Researcher: The target is a TraR/DksA family transcriptional regulator from Micromonosporaceae: MMTHTLNDRTALLRELLERQLAEHTNQLAELTVHSRQPDQGGRDPDTLRQLIEGARQGVADVTQALKRMSEGSYGVCEACGHDIPTARLEILPAARHCVPCQQRR

The starting nanobody is: QVQLQESGGGLVQAGDSLRLSCTTSGSVLDGLSMGWFRQAPGEEREFGASIADNGITLYADSVKGRFTISRDNAKNTVYLQMNSLKAEDTAVYYCAANTLTPLPSSENYRYWGQGTQVTVSS

This is the structural model for those sequences.
Amino acid sequence: MMTHTLNDRTALLRELLERQLAEHTNQLAELTVHSRQPDQGGRDPDTLRQLIEGARQGVADVTQALKRMSEGSYGVCEACGHDIPTARLEILPAARHCVPCQQRR
Amino acid sequence: QVQLQESGGGLVQAGDSLRLSCTTSGSVLDGLSMGWFRQAPGEEREFGASIADNGITLYADSVKGRFTISRDNAKNTVYLQMNSLKAEDTAVYYCAANTLTPLPSSENYRYWGQGTQVTVSS
Repeated sequence: MMTHTLNDRTALLRELLERQLAEHTNQLAELTVHSRQPDQGGRDPDTLRQLIEGARQGVADVTQALKRMSEGSYGVCEACGHDIPTARLEILPAARHCVPCQQRR
Repeated sequence: QVQLQESGGGLVQAGDSLRLSCTTSGSVLDGLSMGWFRQAPGEEREFGASIADNGITLYADSVKGRFTISRDNAKNTVYLQMNSLKAEDTAVYYCAANTLTPLPSSENYRYWGQGTQVTVSS
């Protein structure tokens, strides 16, 4: 049903972003605990460092998407200026580019 | 809404190679992190390999050096090249996807395929 307003759609996507922020934050907390264990949770140091950096990047990406929502610039492709399709944002709410622009990167 | 379909499983002999494929639908592969997990009968699902959207790969120690994960975003397909297969590699192999860091834990993956059987006989 296509009766959602822009504000309703944005609110749904904000809630998805907040959920993803919590998930990335939980990943980072778990990895940080493992990094302080003598055996580092059974992982080699380079693998653990890459996992931690990935979780940090996830937090940053979602935080920036929430900032773009508050500034009114969310959902616009940063390369071409066209709207990012809602279906894409529902899967990748922190996306900064539409599919064609993402694939050129 | 992302759907994942594995293919390429089968019966092979120890020492053989096999390539698994995982095709996405309902979304392009771009922006997704992907993983391969496996589960032998009576065992918990075990991490095999993962690949981030930016191409960084992670491997379980049990497969490092023998398995290679790769992605072809143009074909919406992720591959697992399995070389020097051993009887202990016998399992159902699952493709998984998330929009988060591709951590080894299965709980971090939101989308799962139905699995493909790999059987390695001696």

How does it sit, numbering each chain sequentially?

Modeller: Every structure and outcome here is computed, with no binding measurements behind it. In CDR3, Thr99 hydrogen-bonds to target Gln20, while Leu100, Thr101, Leu103 and Asn108 gather around target Gln27. CDR2's Ile56 rests on target Gln50. In CDR1, Val28 meets target Val99 and Asp30 hydrogen-bonds to target Gln103. Framework Val2 touches target Ile91.

Researcher: What does mutating the binder's threonine 101 to proline do?

Modeller: Thr101 hydrogen-bonds through its backbone to target Gln27. The mutation is predicted to be damaging. Proline touches target His24, Gln27 and Ala55, but the bond disappears, probably because proline has no amide hydrogen to donate.

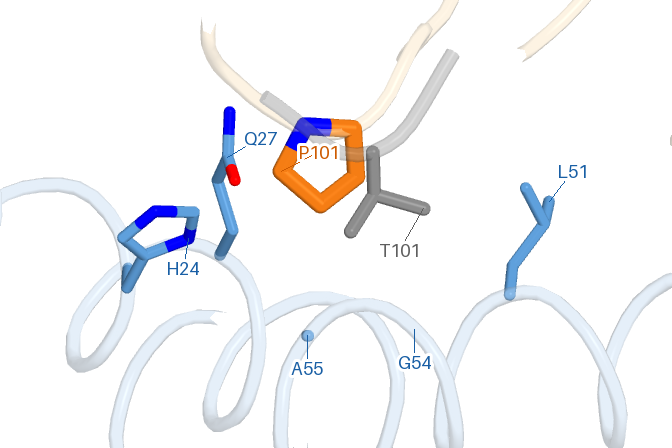
Threonine 101 to proline near target His24, Gln27 and Ala55, with the old side chain gray, the new orange and target residues blue. Only one of the repeated predictions is pictured each time, with dashes for its possible hydrogen bonds; some don't hold up in repeat predictions, and the text doesn't count them.

Researcher: And threonine 99 to lysine?

Modeller: Besides bonding to target Gln20, Thr99 lies against target Leu92. Lysine is predicted to be severely damaging. No reliable pose emerges; perhaps a long, charged chain cannot fit there.

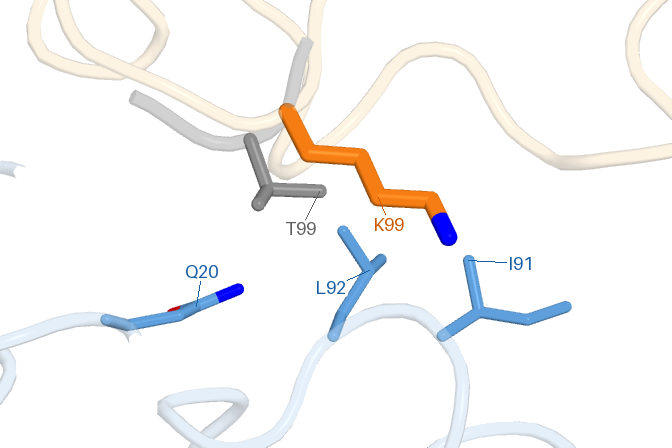
Threonine 99 to lysine, with target Gln20, Ile91 and Leu92.

Researcher: Leucine 103 to valine?

Modeller: Leu103 leans on target Gln27 and Leu31. This design is predicted to suffer damage. Valine keeps only the Gln27 contact, apparently lacking leucine's reach.

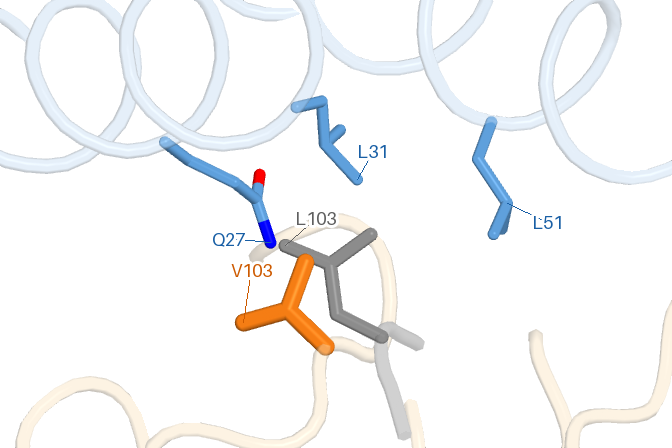
Leucine 103 to valine, with target Gln27 and Leu31.

Researcher: What about leucine 58 to glycine, in CDR2?

Modeller: Leu58 only grazes target Thr47 and Leu51. Its removal is predicted to be damaging. Glycine makes no lasting contact and may loosen the loop.

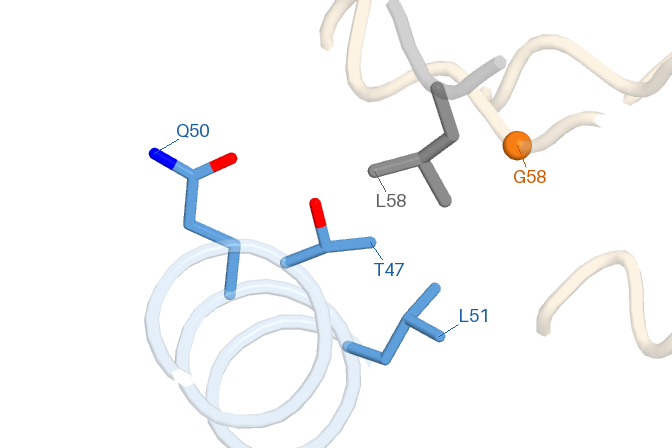
Leucine 58 to glycine, with target Thr47 and Leu51.

Researcher: Leucine 32 to tyrosine, in CDR1?

Modeller: Leu32 brushes target Ile91 and Leu92. Tyrosine is predicted to be highly damaging. The complex cannot be placed with confidence, possibly because a bulky ring with a polar tip suits this hydrophobic patch poorly.

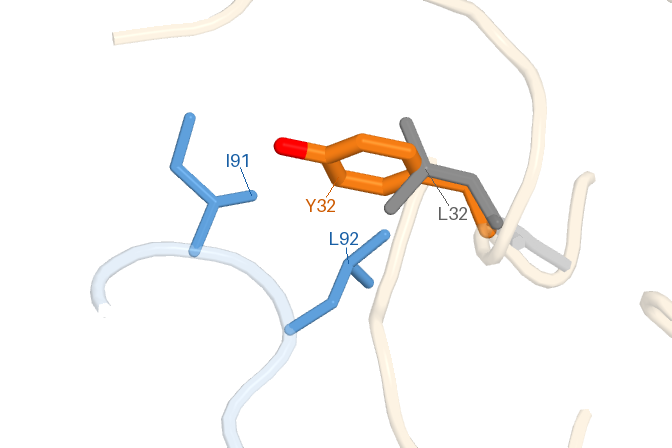
Leucine 32 to tyrosine, with target Ile91 and Leu92.

Researcher: Isoleucine 56 to valine?

Modeller: Ile56 sits against target Gln50. Valine is predicted to be advantageous, making this design the current lead. It touches both Gln50 and Leu51 on the target, so a smaller side chain may let CDR2 settle closer. Elsewhere, binder Ser27 meets target Ile91, though binder Arg110 approaches the similarly charged target Arg19.

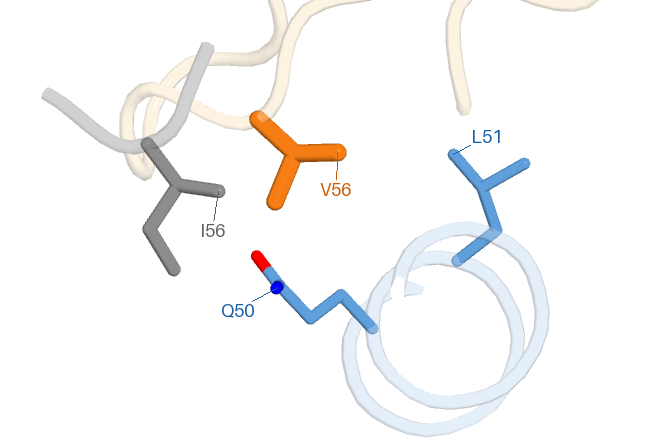
Isoleucine 56 to valine, with target Gln50 and Leu51.

Researcher: How does threonine 101 to proline fare on this lead?

Modeller: Here Thr101 bonds to target Gln27 through both backbone and side chain, and touches target Leu51. The predicted effect is severely damaging. Proline meets target His24 and Gly54 instead, and binder Ser27 leaves target Ile91. Losing the hydrogen bonds is the likely cost.

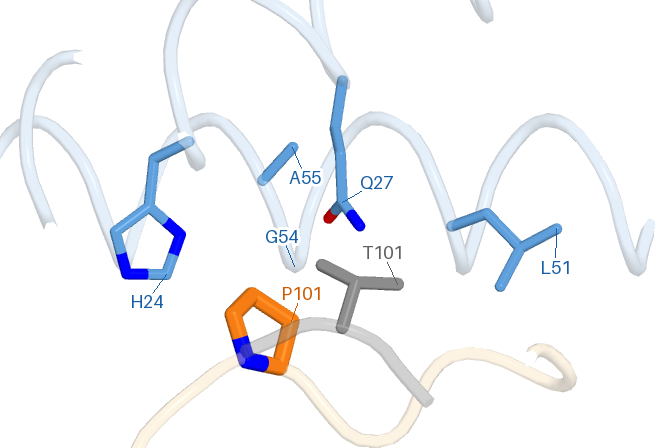
Threonine 101 to proline, with target His24, Gln27 and Gly54.

Researcher: Threonine 57 to lysine, in CDR2?

Modeller: Thr57 hardly reaches target Thr47. Lysine is predicted to be advantageous and joins Val56 in the current lead. Its contact is just as faint, so the contacts don't explain the gain.

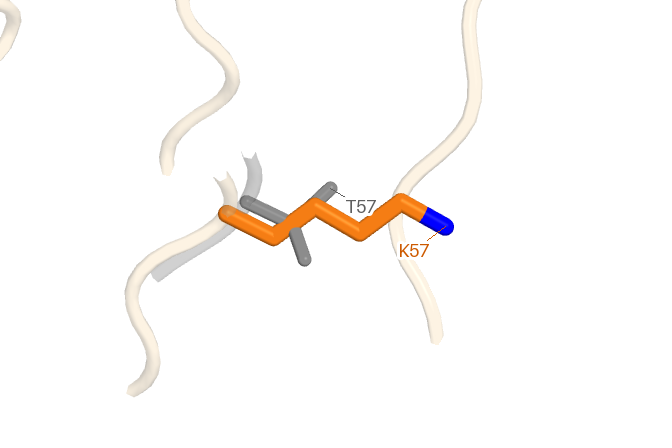
Threonine 57 to lysine, with no target residue near enough to draw.

Researcher: Glycine 31 to tyrosine, in CDR1?

Modeller: Gly31 lightly touches target Leu92. This mutation is predicted to be very damaging. It yields no dependable pose; the loop may need glycine's small size or backbone freedom.

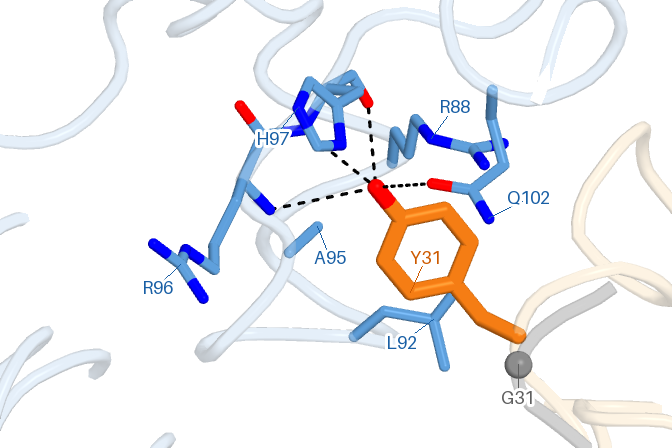
Glycine 31 to tyrosine, with target Arg88, Leu92 and neighbours.

Researcher: And leucine 100 to proline?

Modeller: Leu100 lies across target Glu23, His24 and Gln27. Proline is predicted to be strongly damaging. It keeps Glu23 and His24, but binder Asn108 loses its bond to target Gln27, and binder Leu58 its contact with target Leu51. That spread suggests the rigid ring reshapes CDR3.

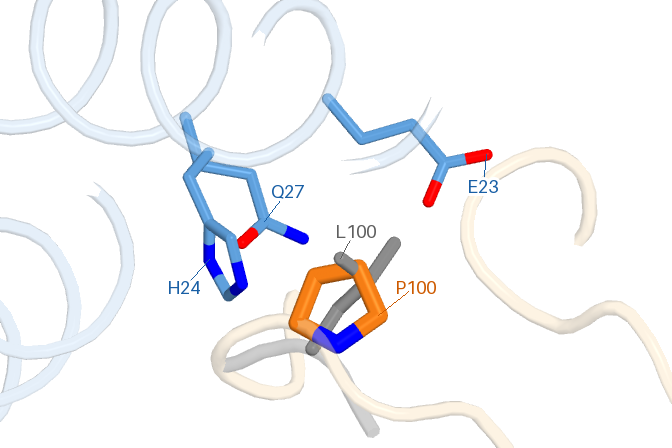
Leucine 100 to proline, with target Glu23, His24 and Gln27.

Researcher: Valine 56 to alanine?

Modeller: Val56 contacts target Gln50 and Leu51. Alanine is predicted to be advantageous, so the current lead now carries Ala56 and Lys57. Both contacts persist, binder Asn54 gains a hydrogen bond to target Gln50's backbone, and binder Leu58 reaches target Arg43. Less bulk plausibly allows a closer fit, outweighing a lost salt bridge between binder Arg110 and target Glu23.

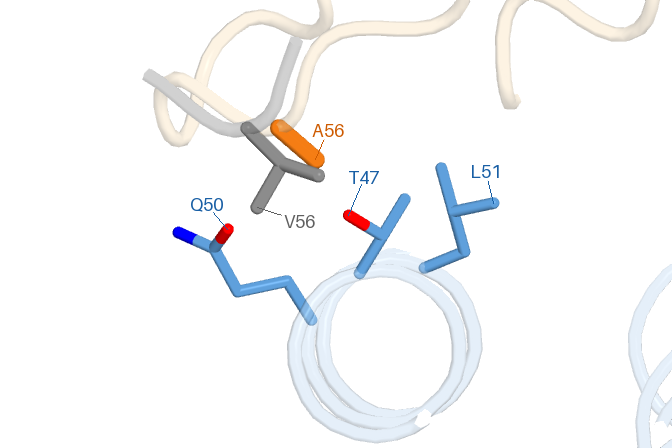
Valine 56 to alanine, with target Thr47, Gln50 and Leu51.

Researcher: Proline 104 to tyrosine, in CDR3?

Modeller: Pro104 skims target Arg43. The swap is predicted to be severely damaging. Tyrosine rests more fully on that arginine, and binder Asp30 meets target Gln102, but proline's hold on the loop's shape may matter more.

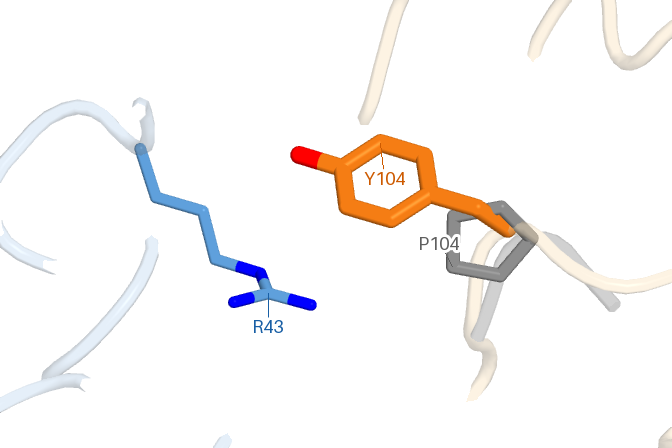
Proline 104 to tyrosine, with target Arg43.

Researcher: What about leucine 103 to glycine?

Modeller: In the current lead, Leu103 rests on target Gln27. Glycine is predicted to be highly damaging. It holds no stable contact, and binder Ser27 slips off target Ile91. Taken with valine, this suggests the position needs a sizeable side chain.

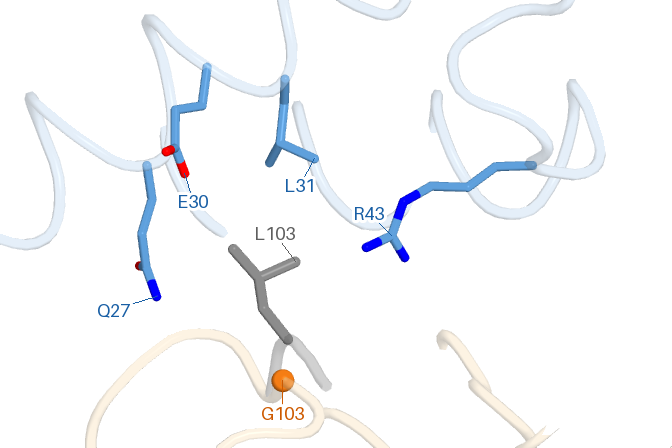
Leucine 103 to glycine, with target Gln27, Glu30 and Leu31.

Researcher: Glycine 26 to serine, in CDR1?

Modeller: Gly26 just brushes target Ile91. Serine is predicted to be damaging. It finds no steady partner, and its neighbours trade contacts: Ser27 moves from target Ile91 to target Val99 and Arg88, while Val28 moves from Val99 to Ile91. Binder Ala56 also loses target Leu51. Glycine probably permits a better loop arrangement.

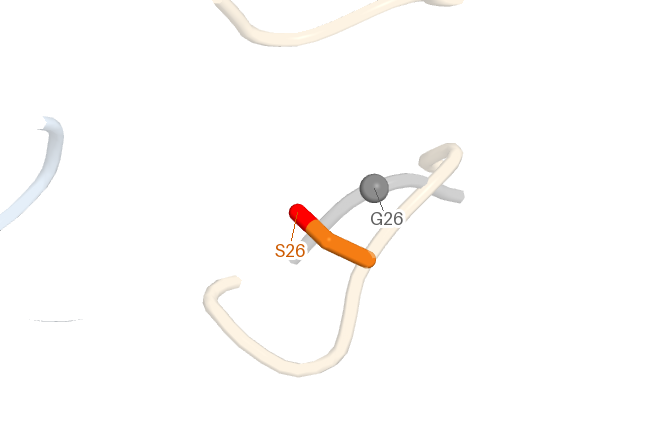
Glycine 26 to serine, with no target residue near enough to draw.

Researcher: Leucine 32 to phenylalanine?

Modeller: Leu32 still only grazes target Ile91 and Leu92. The prediction is that this is damaging. Phenylalanine contacts both more fully, so added contact need not help. Both aromatics may crowd the site, with tyrosine's hydroxyl perhaps adding to the earlier cost.

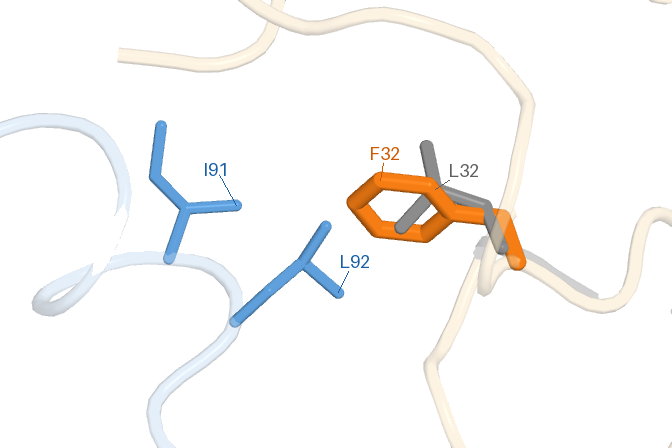
Leucine 32 to phenylalanine, with target Ile91 and Leu92.

Researcher: Threonine 101 to valine?

Modeller: Thr101 has its backbone bond to target Gln27 and touches target Leu51. Valine is predicted to be tolerated, with essentially no change, and the current lead keeps threonine. Valine preserves both interactions and adds target Gly54 and Ala55. Set against proline, this suggests the backbone bond matters more than the hydroxyl.

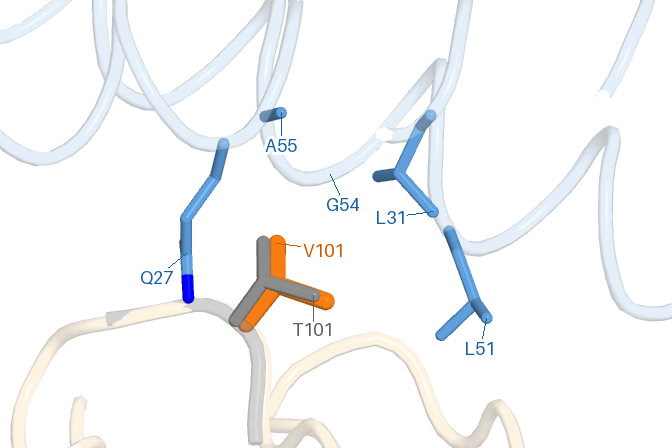
Threonine 101 to valine, with target Gln27, Leu51, Gly54 and Ala55.

Researcher: Which design comes out best overall?

Modeller: The one combining isoleucine 56 to alanine with threonine 57 to lysine. It is predicted to be far better than the start, with a confidently modelled interface: QVQLQESGGGLVQAGDSLRLSCTTSGSVLDGLSMGWFRQAPGEEREFGASIADNGAKLYADSVKGRFTISRDNAKNTVYLQMNSLKAEDTAVYYCAANTLTPLPSSENYRYWGQGTQVTVSS

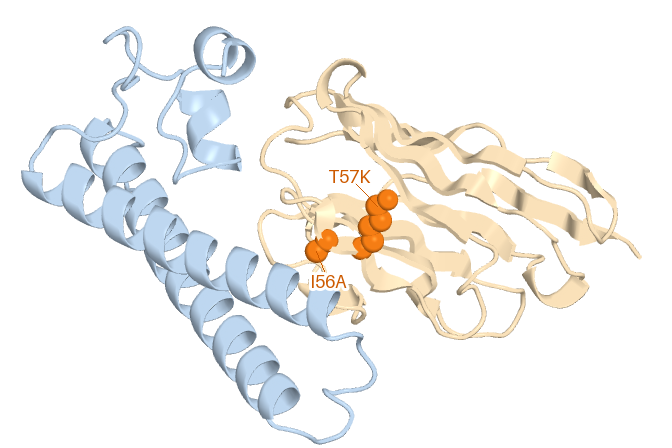
The final complex, with the target pale blue, the binder pale orange and the changed side chains, Ala56 and Lys57, as orange spheres.

Researcher: So what does this target want from a binder?

Modeller: The predictions favor a CDR3 fitted along the target helix bearing Gln20 and Gln27. That means small, polar Thr99, leucines at 100 and 103, Asn108 bonding to target Gln27, and threonine or valine at 101 with its backbone free to do likewise. In CDR2 they favor small alanine at 56 against target Gln50 and Leu51, supported by Asn54 and Leu58, and lysine at 57 for unclear reasons. Binder Val2, Ser27, Val28 and Asp30 cover target Ile91, Val99 and Gln102.

On the binder, the predictions argue against proline at 100 or 101, lysine at 99, aromatics at 31, 32 or 104, trimming Leu58 or Leu103, and serine in place of Gly26.